Client: The target is the Chemotaxis signal relay system CheY family response regulator from Gammaproteobacteria, and the binder is a nanobody. Residues are numbered sequentially along each chain.

Target sequence: MKKRILLVEDNLATQSQLIEILQALGYSPATANDGLGGLNLALNKRFDLIITDHKMPLMDGLVLARNLREDSFYKNVPIVLLTTDDYSLVAARAEKLNINTVLAKPLNKGDLAAALNDYAEQDIA

Starting nanobody: QVQLQESGGGLVQAGGSLRLSCAGSGRTSDISLMAWFRQAPGKEREFVSSIMLKNGTPVYRDSVKGRFTIARDNAANAVYLQMNSLKPEDTAVYYCAATDRETGSYYWGQGTQVTVSS

Predicted structure:
């Protein structure tokens, strides 16, 4: 079963790198360039995993996650937050929003693959 | 294809209230979500509140929760932001935004100035 992934990232070079990593792992993600665009796609299509940048213009990743958690479909959909901030500064807010994984930028392929492994095992049947 | 018109901004004393309105016109049948953003001098535009037009579910930035209330009027394709207990740090240009369900595009209003004096 192929997981539908939404990738929300405002930096186009970073977005391209993350797309390449996800494709190498067998995924074809949908993309958005900001939190409002990401929210729009998520609410009008359905995704099995959300990967979002933390700091973005307009709507940041924590606000995006809060909007998603108000939708019954996204109550328990895994969210991965990518941040350049100190983990301790975001951890409590991430936990309250059921954000399953917080990864430090810049990412390498191994970090993202490891984080995705938990969700792949949940959905592999 | 969608035009948004904000109104209701102005000058108010700290602790006061204002009610912003945003009316949509044009091809509004495909709008799925409407939102308010704000931009203070020298700062980036930031999210304030959103509402899904389908079910009326609101979301608020933490700093305005309990003070601001977003409401919708689907017949008018409009949203309102009731702003109570205003603080000087709420001073900003407030922008309305709307998202198109089918294309993923979104539209911005022109902005309305809110100034809260201490």
């Amino acid at each position: 079963m192929k997981k539908r992934i939404l990738l929300v990232e405002d930096n186009l070079a970073t977005q391209s790198q993350l797309i390449e990593i996800l494709q190498a792992l067998g995924y074809s993600p949908a993309t958005a360039n900001d939190g409002l665009g990401g929210l729009n796609l998520a609410l009008n299509k359905r995704f099995d995993l959300i990967i979002t940048d933390h700091k973005m213009p307009l709507m940041d990743g924590l606000v995006l996650a809060r909007n998603l958690r108000e939708d019954s479909f996204y109550k328990n959909v895994p969210i991965v937050l990518l941040t350049t901030d100190d983990y301790s500064l975001v951890a409590a807010r991430a936990e309250k929003l059921n954000i399953n994984t917080v990864l430090a930028k810049p990412l390498n392929k191994g970090d993202l693959a490891a984080a995705l492994n938990d969700y792949a095992e949940q959905d592999i049947a | 294809q969608v035009q948004l018109q904000e109104s209701g901004g102005g000058l108010v004393q700290a602790g006061g209230s204002l009610r912003l309105s945003c009316a949509g016109s044009g091809r509004t049948s495909d709008i799925s979500l409407m939102a308010w953003f704000r931009q203070a001098p020298g700062k980036e535009r930031e999210f304030v509140s959103s509402i899904m037009l389908k079910n009326g579910t609101p979301v608020y930035r933490d700093s305005v929760k309990g003070r601001f209330t977003i409401a919708r009027d689907n017949a008018a394709n409009a949203v309102y932001l009731q702003m109570n207990s205003l603080k000087p740090e709420d001073t900003a240009v407030y922008y309305c935004a709307a998202t198109d369900r089918e294309t993923g595009s979104y539209y911005w209003g022109q902005g309305t100035q809110v100034t809260v004096s201490s």

Consultant: The structures here are computed, and so are the verdicts on binding, which come from scoring the modelled interfaces; nothing was measured.

Client: The first round is L33W/R101Y. In the starting design, L33 in CDR1 rests against target L39, and R101 in CDR3 lies along target N44. What do two aromatics do there?

Consultant: The pair is predicted to bind worse, so the start remains the running best. Neither new side chain settles into a reliable position. Both are bulky rings, and perhaps at least one doesn't fit, but the pair can't show which.

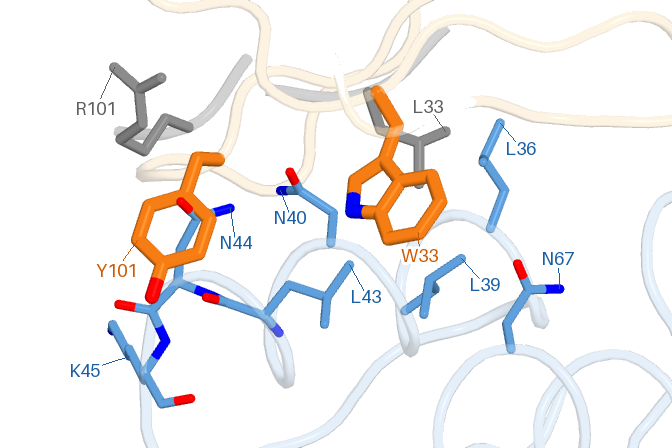
L33W/R101Y laid onto the earlier design's pose, near target L39, L43 and N44, with the old side chains gray, the new ones orange and the target blue. The close-ups each come from a single predicted structure, whose polar contacts are dashed; the description keeps to bonds found in a majority of the models.

Client: Next, V59L. V59, in CDR2, sits against target N67. Leucine is also greasy, only slightly larger.

Consultant: It is strongly disfavored by the calculation, and V59 stays. The model gives no dependable placement for the leucine. The likely reason is size: the space beside N67 may suit valine closely.

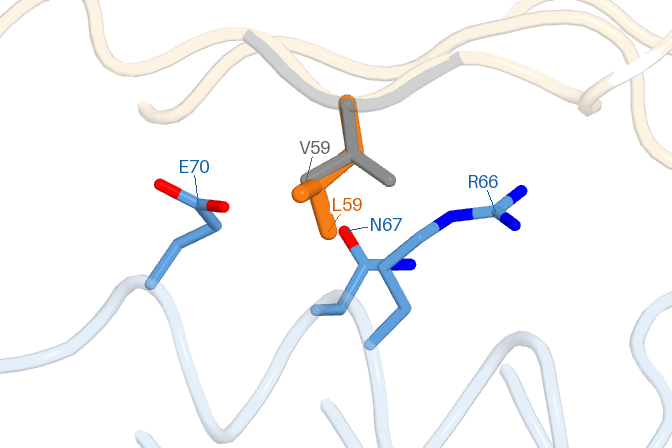
V59L laid onto the earlier design's pose, near target R66, N67 and E70.

Client: Now S50G/Y106W. S50 in CDR2 hydrogen-bonds to target N67. Y106 in CDR3 hydrogen-bonds to target D34 and also packs on D34 and L36.

Consultant: This ranks far lower, and neither mutation is kept. Glycine has no side chain to replace serine's hydrogen bond, and tryptophan lacks tyrosine's hydroxyl. Either loss could matter; the round doesn't separate them.

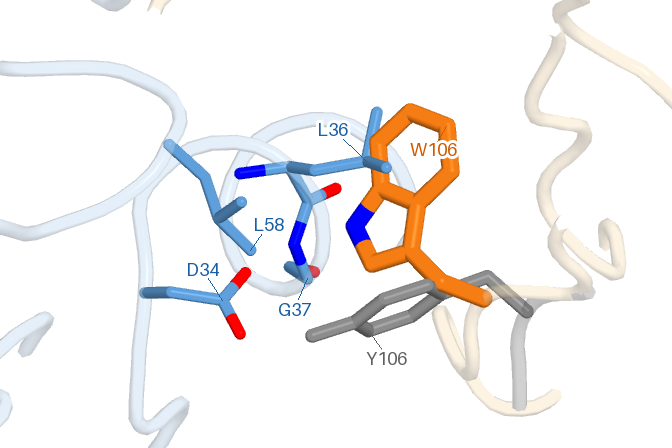
Y106W laid onto the earlier design's pose, near target D34, L36 and G37.

Client: What about M52F? M52 is a CDR2 residue that packs on target L43.

Consultant: A predicted gain, so F52 is carried forward. The phenylalanine keeps L43 and also reaches target E70. Its broad, hydrophobic ring probably covers more of this helical surface than methionine did.

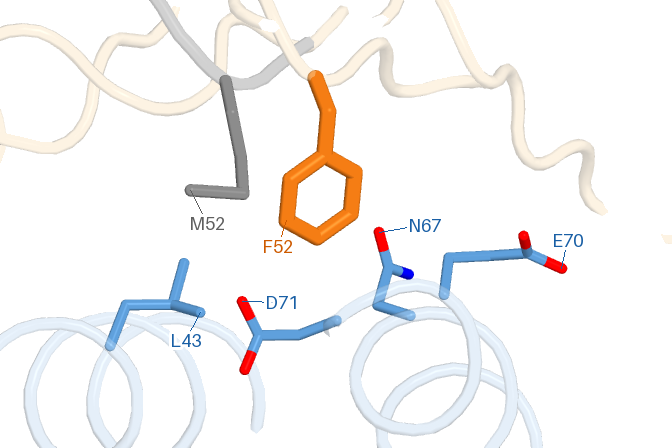
M52F beside target L43, N67 and E70.

Client: With F52 in place, S50N is tried. S50 still hydrogen-bonds to target N67.

Consultant: The calculation favors it, and N50 joins the running best. The hydrogen bond to N67 survives, now from a longer, amide-bearing side chain, which may suit that polar partner better. One cost appears nearby: L33 loses its firm packing on target L39.

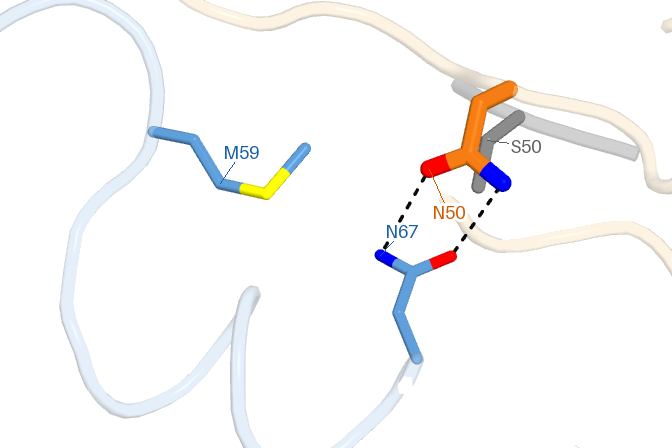
S50N beside target M59 and N67.

Client: Then a triple, T57I/R101N/E102H. T57 in CDR2 packs on target E70. In CDR3, R101 makes only light contact with target L43 and N44, and E102 grazes N44.

Consultant: No real change in rank, so the running best stays as it is. I57 still packs on E70, while N101 and H102 each gain a hydrogen bond to N44 through their backbones. Those bonds bring no predicted benefit overall, and the contacts don't say why.

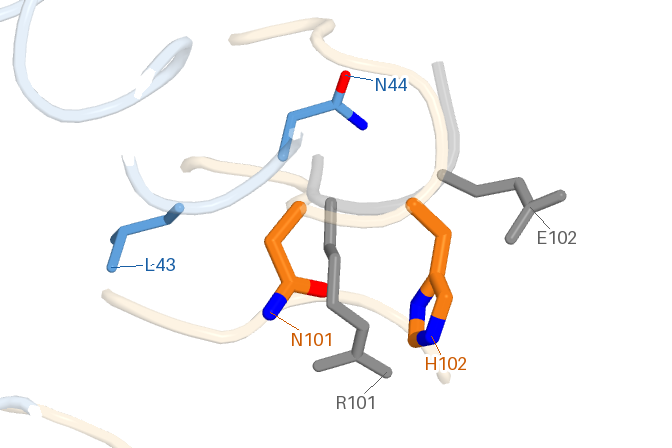
R101N/E102H beside target L43 and N44.

Client: V59L comes back, now with Y106W. In the running best, V59 packs on target R66 and N67, and Y106 packs on target L36.

Consultant: Predicted to bind far worse; both mutations are dropped. Neither new side chain finds a reliable place. V59L was already costly alone, and its extra bulk may be the trouble again, so this round can't say how much the tryptophan adds.

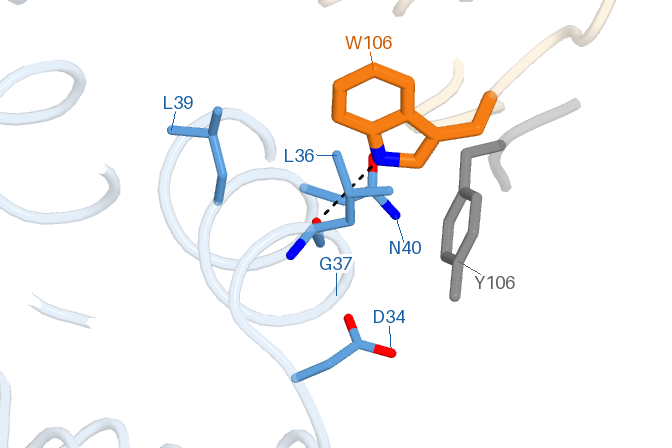
Y106W near target D34, L36, G37 and N40.

Client: Suppose the side chains are trimmed instead: L33S/V59A/Y106F. L33 lightly touches target L39, L43 and N67; V59 packs on R66 and N67; Y106 packs on L36.

Consultant: That ranks far lower too, and the running best is unchanged. None of the three replacements is placed with certainty. Serine and alanine offer less hydrophobic surface, and phenylalanine lacks the hydroxyl, so the loss may be shared; no single mutation can be blamed.

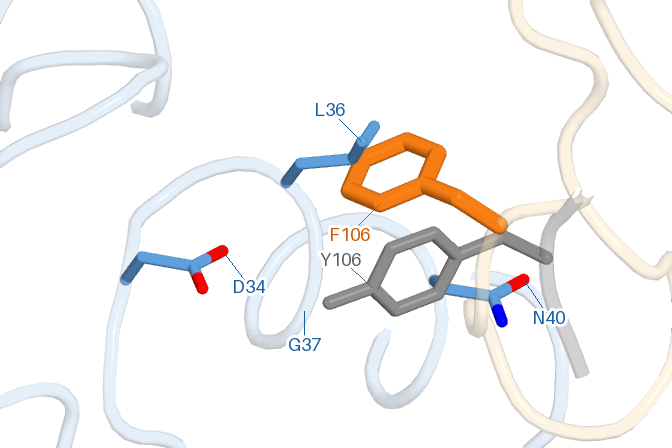
Y106F laid onto the earlier design's pose, near target D34, L36, G37 and N40.

Client: The next triple is S29D/L33I/G104N. S29 in CDR1 has no steady target contact, L33 touches L39, L43 and N67 lightly, and G104 in CDR3 hydrogen-bonds to target N40 through its backbone.

Consultant: This is a predicted gain, and all three are carried forward. I33 now packs on L39 and L43. The N104 side chain hydrogen-bonds to the backbone of target L41 and packs on that residue, something glycine can't do. D29 still touches nothing steadily. Elsewhere, T99, D100 and R101 gain contacts, while D62 loses a salt bridge with target R93. The credit belongs to the set for now.

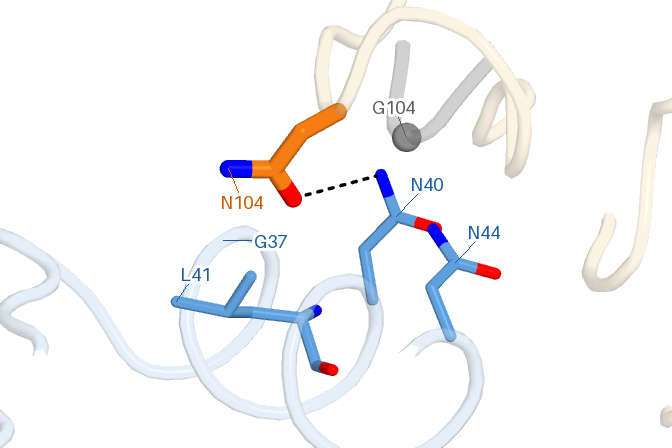
G104N beside target G37, N40, L41 and N44.

Client: T99F/N104G follows. T99 in CDR3 packs on target L36 and N40, and N104 holds the L41 contacts just described.

Consultant: Strongly disfavored, so T99 and N104 stay. F99 keeps N40 but loses L36, and G104 only brushes N40. I33 also loses L43, and D100 and R101 lose their contacts with N40 and N44. Phenylalanine may be too large for threonine's place, though the glycine could be responsible for part of the drop.

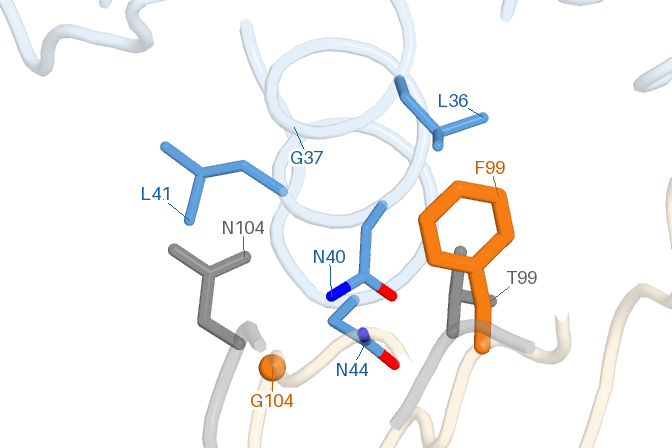
T99F/N104G near target L36, N40, L41 and N44.

Client: N55D is a single mutation in CDR2, at a residue with no steady target contact.

Consultant: It ranks about level with the running best, which keeps N55. D55 makes no steady contact either, so the added negative charge probably has little to act on.

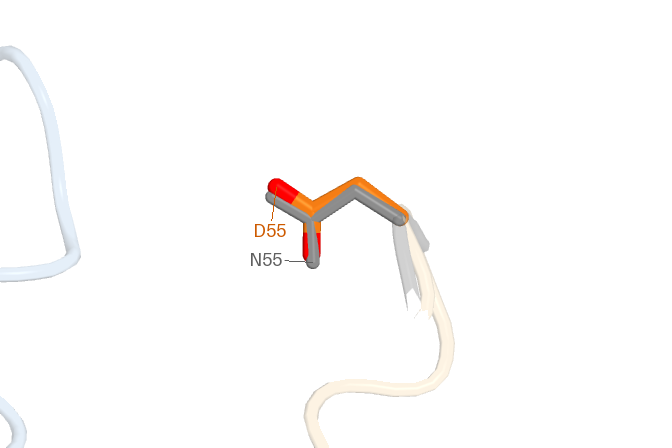
N55D in CDR2, with no target residue close enough to be drawn.

Client: Now N104G alone. N104 is still hydrogen-bonded to the backbone of target L41 and packed on it.

Consultant: The calculation ranks it lower, and N104 remains. Glycine leaves only slight contact with target G37 and N40. S32 picks up a hydrogen bond to N40, but F52 loses E70, and S105 loses its backbone hydrogen bond to N40. The missing side chain is the simplest explanation, and here it is tested on its own.

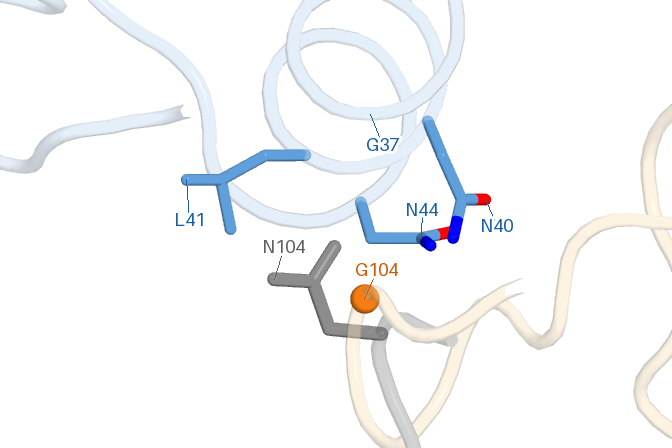
N104G near target G37, N40, L41 and N44.

Client: D30R/G56D pairs a CDR1 change with a CDR2 change. Neither D30 nor G56 has a steady target contact.

Consultant: The pair is predicted to bind better, and both are carried forward. R30 and D56 still don't touch the target steadily. Around them, S32 gains a hydrogen bond to target N44, I33 packs on N40, and F52 packs on L39; R101 and S105 lose backbone hydrogen bonds. The direct contacts don't explain the gain, nor is it clear which mutation matters.

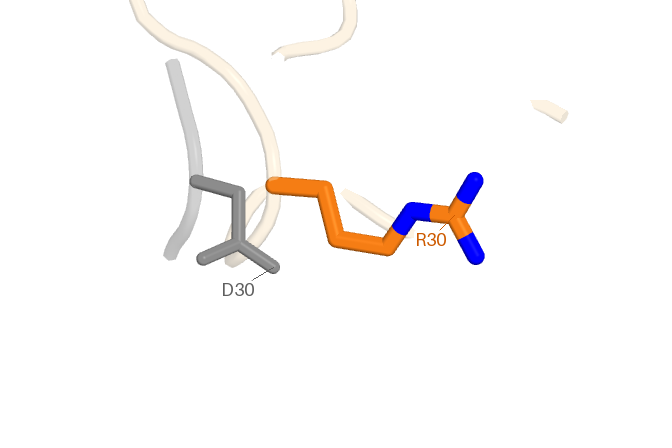
D30R in CDR1, with no target residue close enough to be drawn.

Client: Against this new background, N104G is tried once more. N104 now hydrogen-bonds to target N40 and packs on L41.

Consultant: Again a predicted loss, so N104 is retained. The glycine merely brushes N40. The asparagine's partner has changed, but losing its polar side chain still seems to cost something.

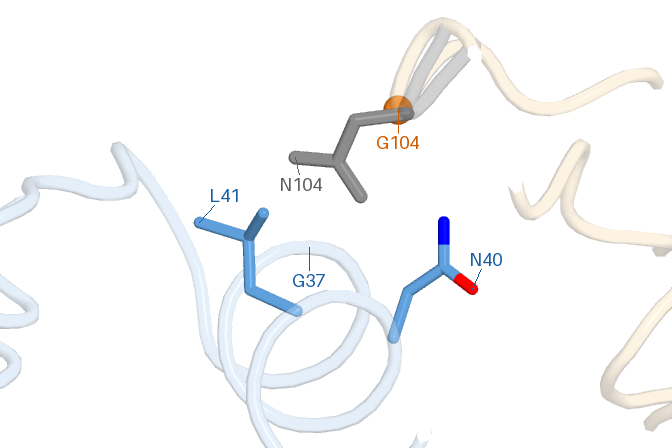
N104G near target G37, N40 and L41.

Client: T99S is a small change. T99 packs on target L36 and N40 and hydrogen-bonds to N40.

Consultant: Small, yet it ranks far lower, and T99 stays. S99 still packs on N40 but loses both L36 and the hydrogen bond. Serine lacks threonine's methyl group, which probably helps fill the space by L36. S32, I33 and V59 lose contacts too, so the damage isn't confined to one spot.

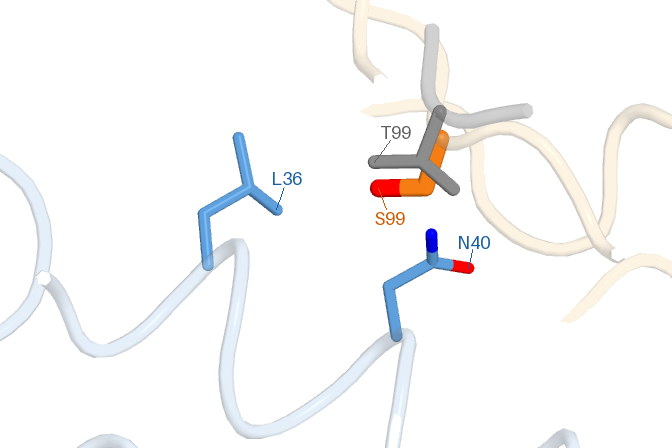
T99S beside target L36 and N40.

Client: Another triple: S32G/N50S/E102R. S32 in CDR1 hydrogen-bonds to target N44, N50 hydrogen-bonds to N67, and E102 has no steady contact.

Consultant: Predicted to bind far worse; all three are rejected. G32 loses its contact, S50 keeps the bond to N67, and R102 gains a backbone hydrogen bond to N44. Binder K65 also ends up near target R66, a pairing of like charges. Losing the serine's hydroxyl may contribute, but the shares can't be divided.

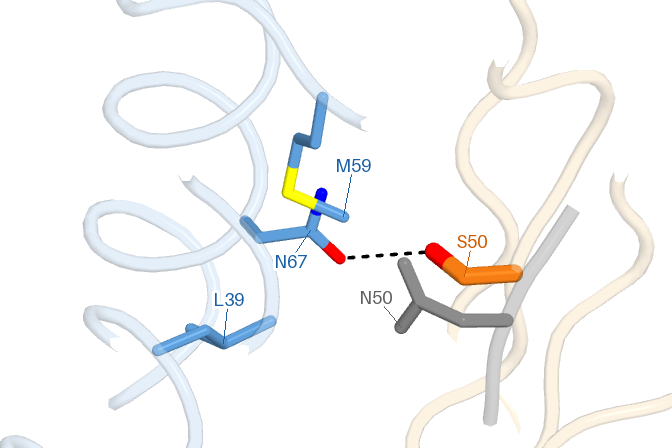
N50S beside target L39, M59 and N67.

Client: Next, T99Y/Y106T. T99 has the L36 and N40 contacts, while Y106 packs on target D34, L36 and G37 and hydrogen-bonds to D34 and the backbone of G37.

Consultant: The calculation strongly disfavors this pair, so the running best holds. Y99 hydrogen-bonds to the backbone of N40 but loses L36. T106 keeps L36 and gains a hydrogen bond to N40, yet gives up D34 and G37, perhaps because threonine is much smaller than tyrosine. K54 also loses its salt bridge with target D71.

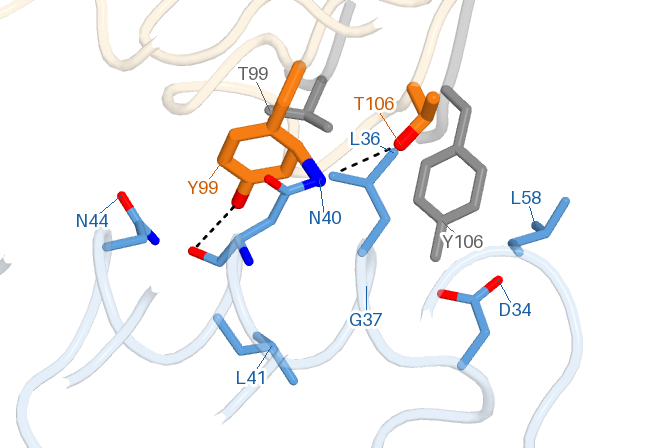
T99Y/Y106T near target D34, L36, G37 and N40.

Client: And S32T? S32 hydrogen-bonds to target N44.

Consultant: It ranks lower, and S32 is kept. T32 bonds to N40 instead, while I33, F52 and V59 each lose a contact. Threonine keeps the hydroxyl but adds a methyl, and that extra bulk may disturb the fit.

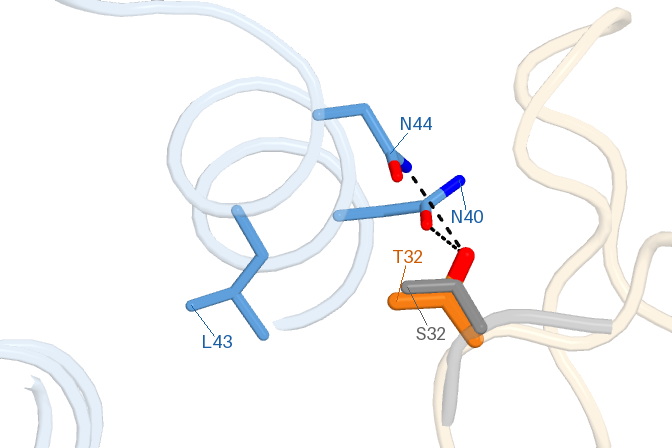
S32T near target N40, L43 and N44.

Client: So which design stands at the end?

Consultant: The one completed by D30R/G56D, predicted to bind far better than the start. It carries S29D, D30R, L33I, S50N, M52F, G56D and G104N.

Final nanobody: QVQLQESGGGLVQAGGSLRLSCAGSGRTDRISIMAWFRQAPGKEREFVSNIFLKNDTPVYRDSVKGRFTIARDNAANAVYLQMNSLKPEDTAVYYCAATDRETNSYYWGQGTQVTVSS

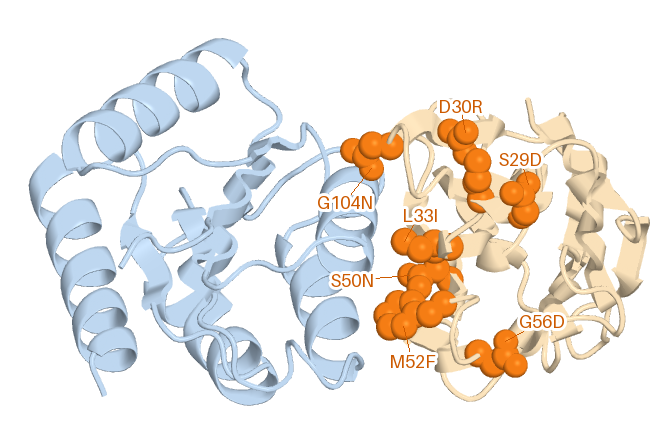
The whole final complex, target pale blue and nanobody pale orange, with the side chains that differ from the start as orange spheres.

Client: What does this target want from a binder?

Consultant: The predictions favor a hydrophobic core with polar contacts around it. F52 supplies an aromatic face for target L39, L43 and E70, and V59 a compact greasy one by R66, N67 and E70; leucine at 59 is predicted to be costly. I33 suits L39 and L43, though its gain came in company.

In CDR3, threonine at 99 serves both L36 and N40. Serine is too little by this calculation, and the larger rings fared badly only in combinations. Keep Y106 for D34, L36 and G37: every replacement ranked far lower, but never alone. An asparagine at 104 is favored over glycine near N40 and L41.

For the polar contacts, the calculation prefers asparagine to serine at 50, facing N67, and serine to threonine at 32, facing N44. The aspartate at 55 changed little, and the help from R30 and D56 remains unexplained. Above all, avoid adding bulk or stripping side chains where the fit is already close.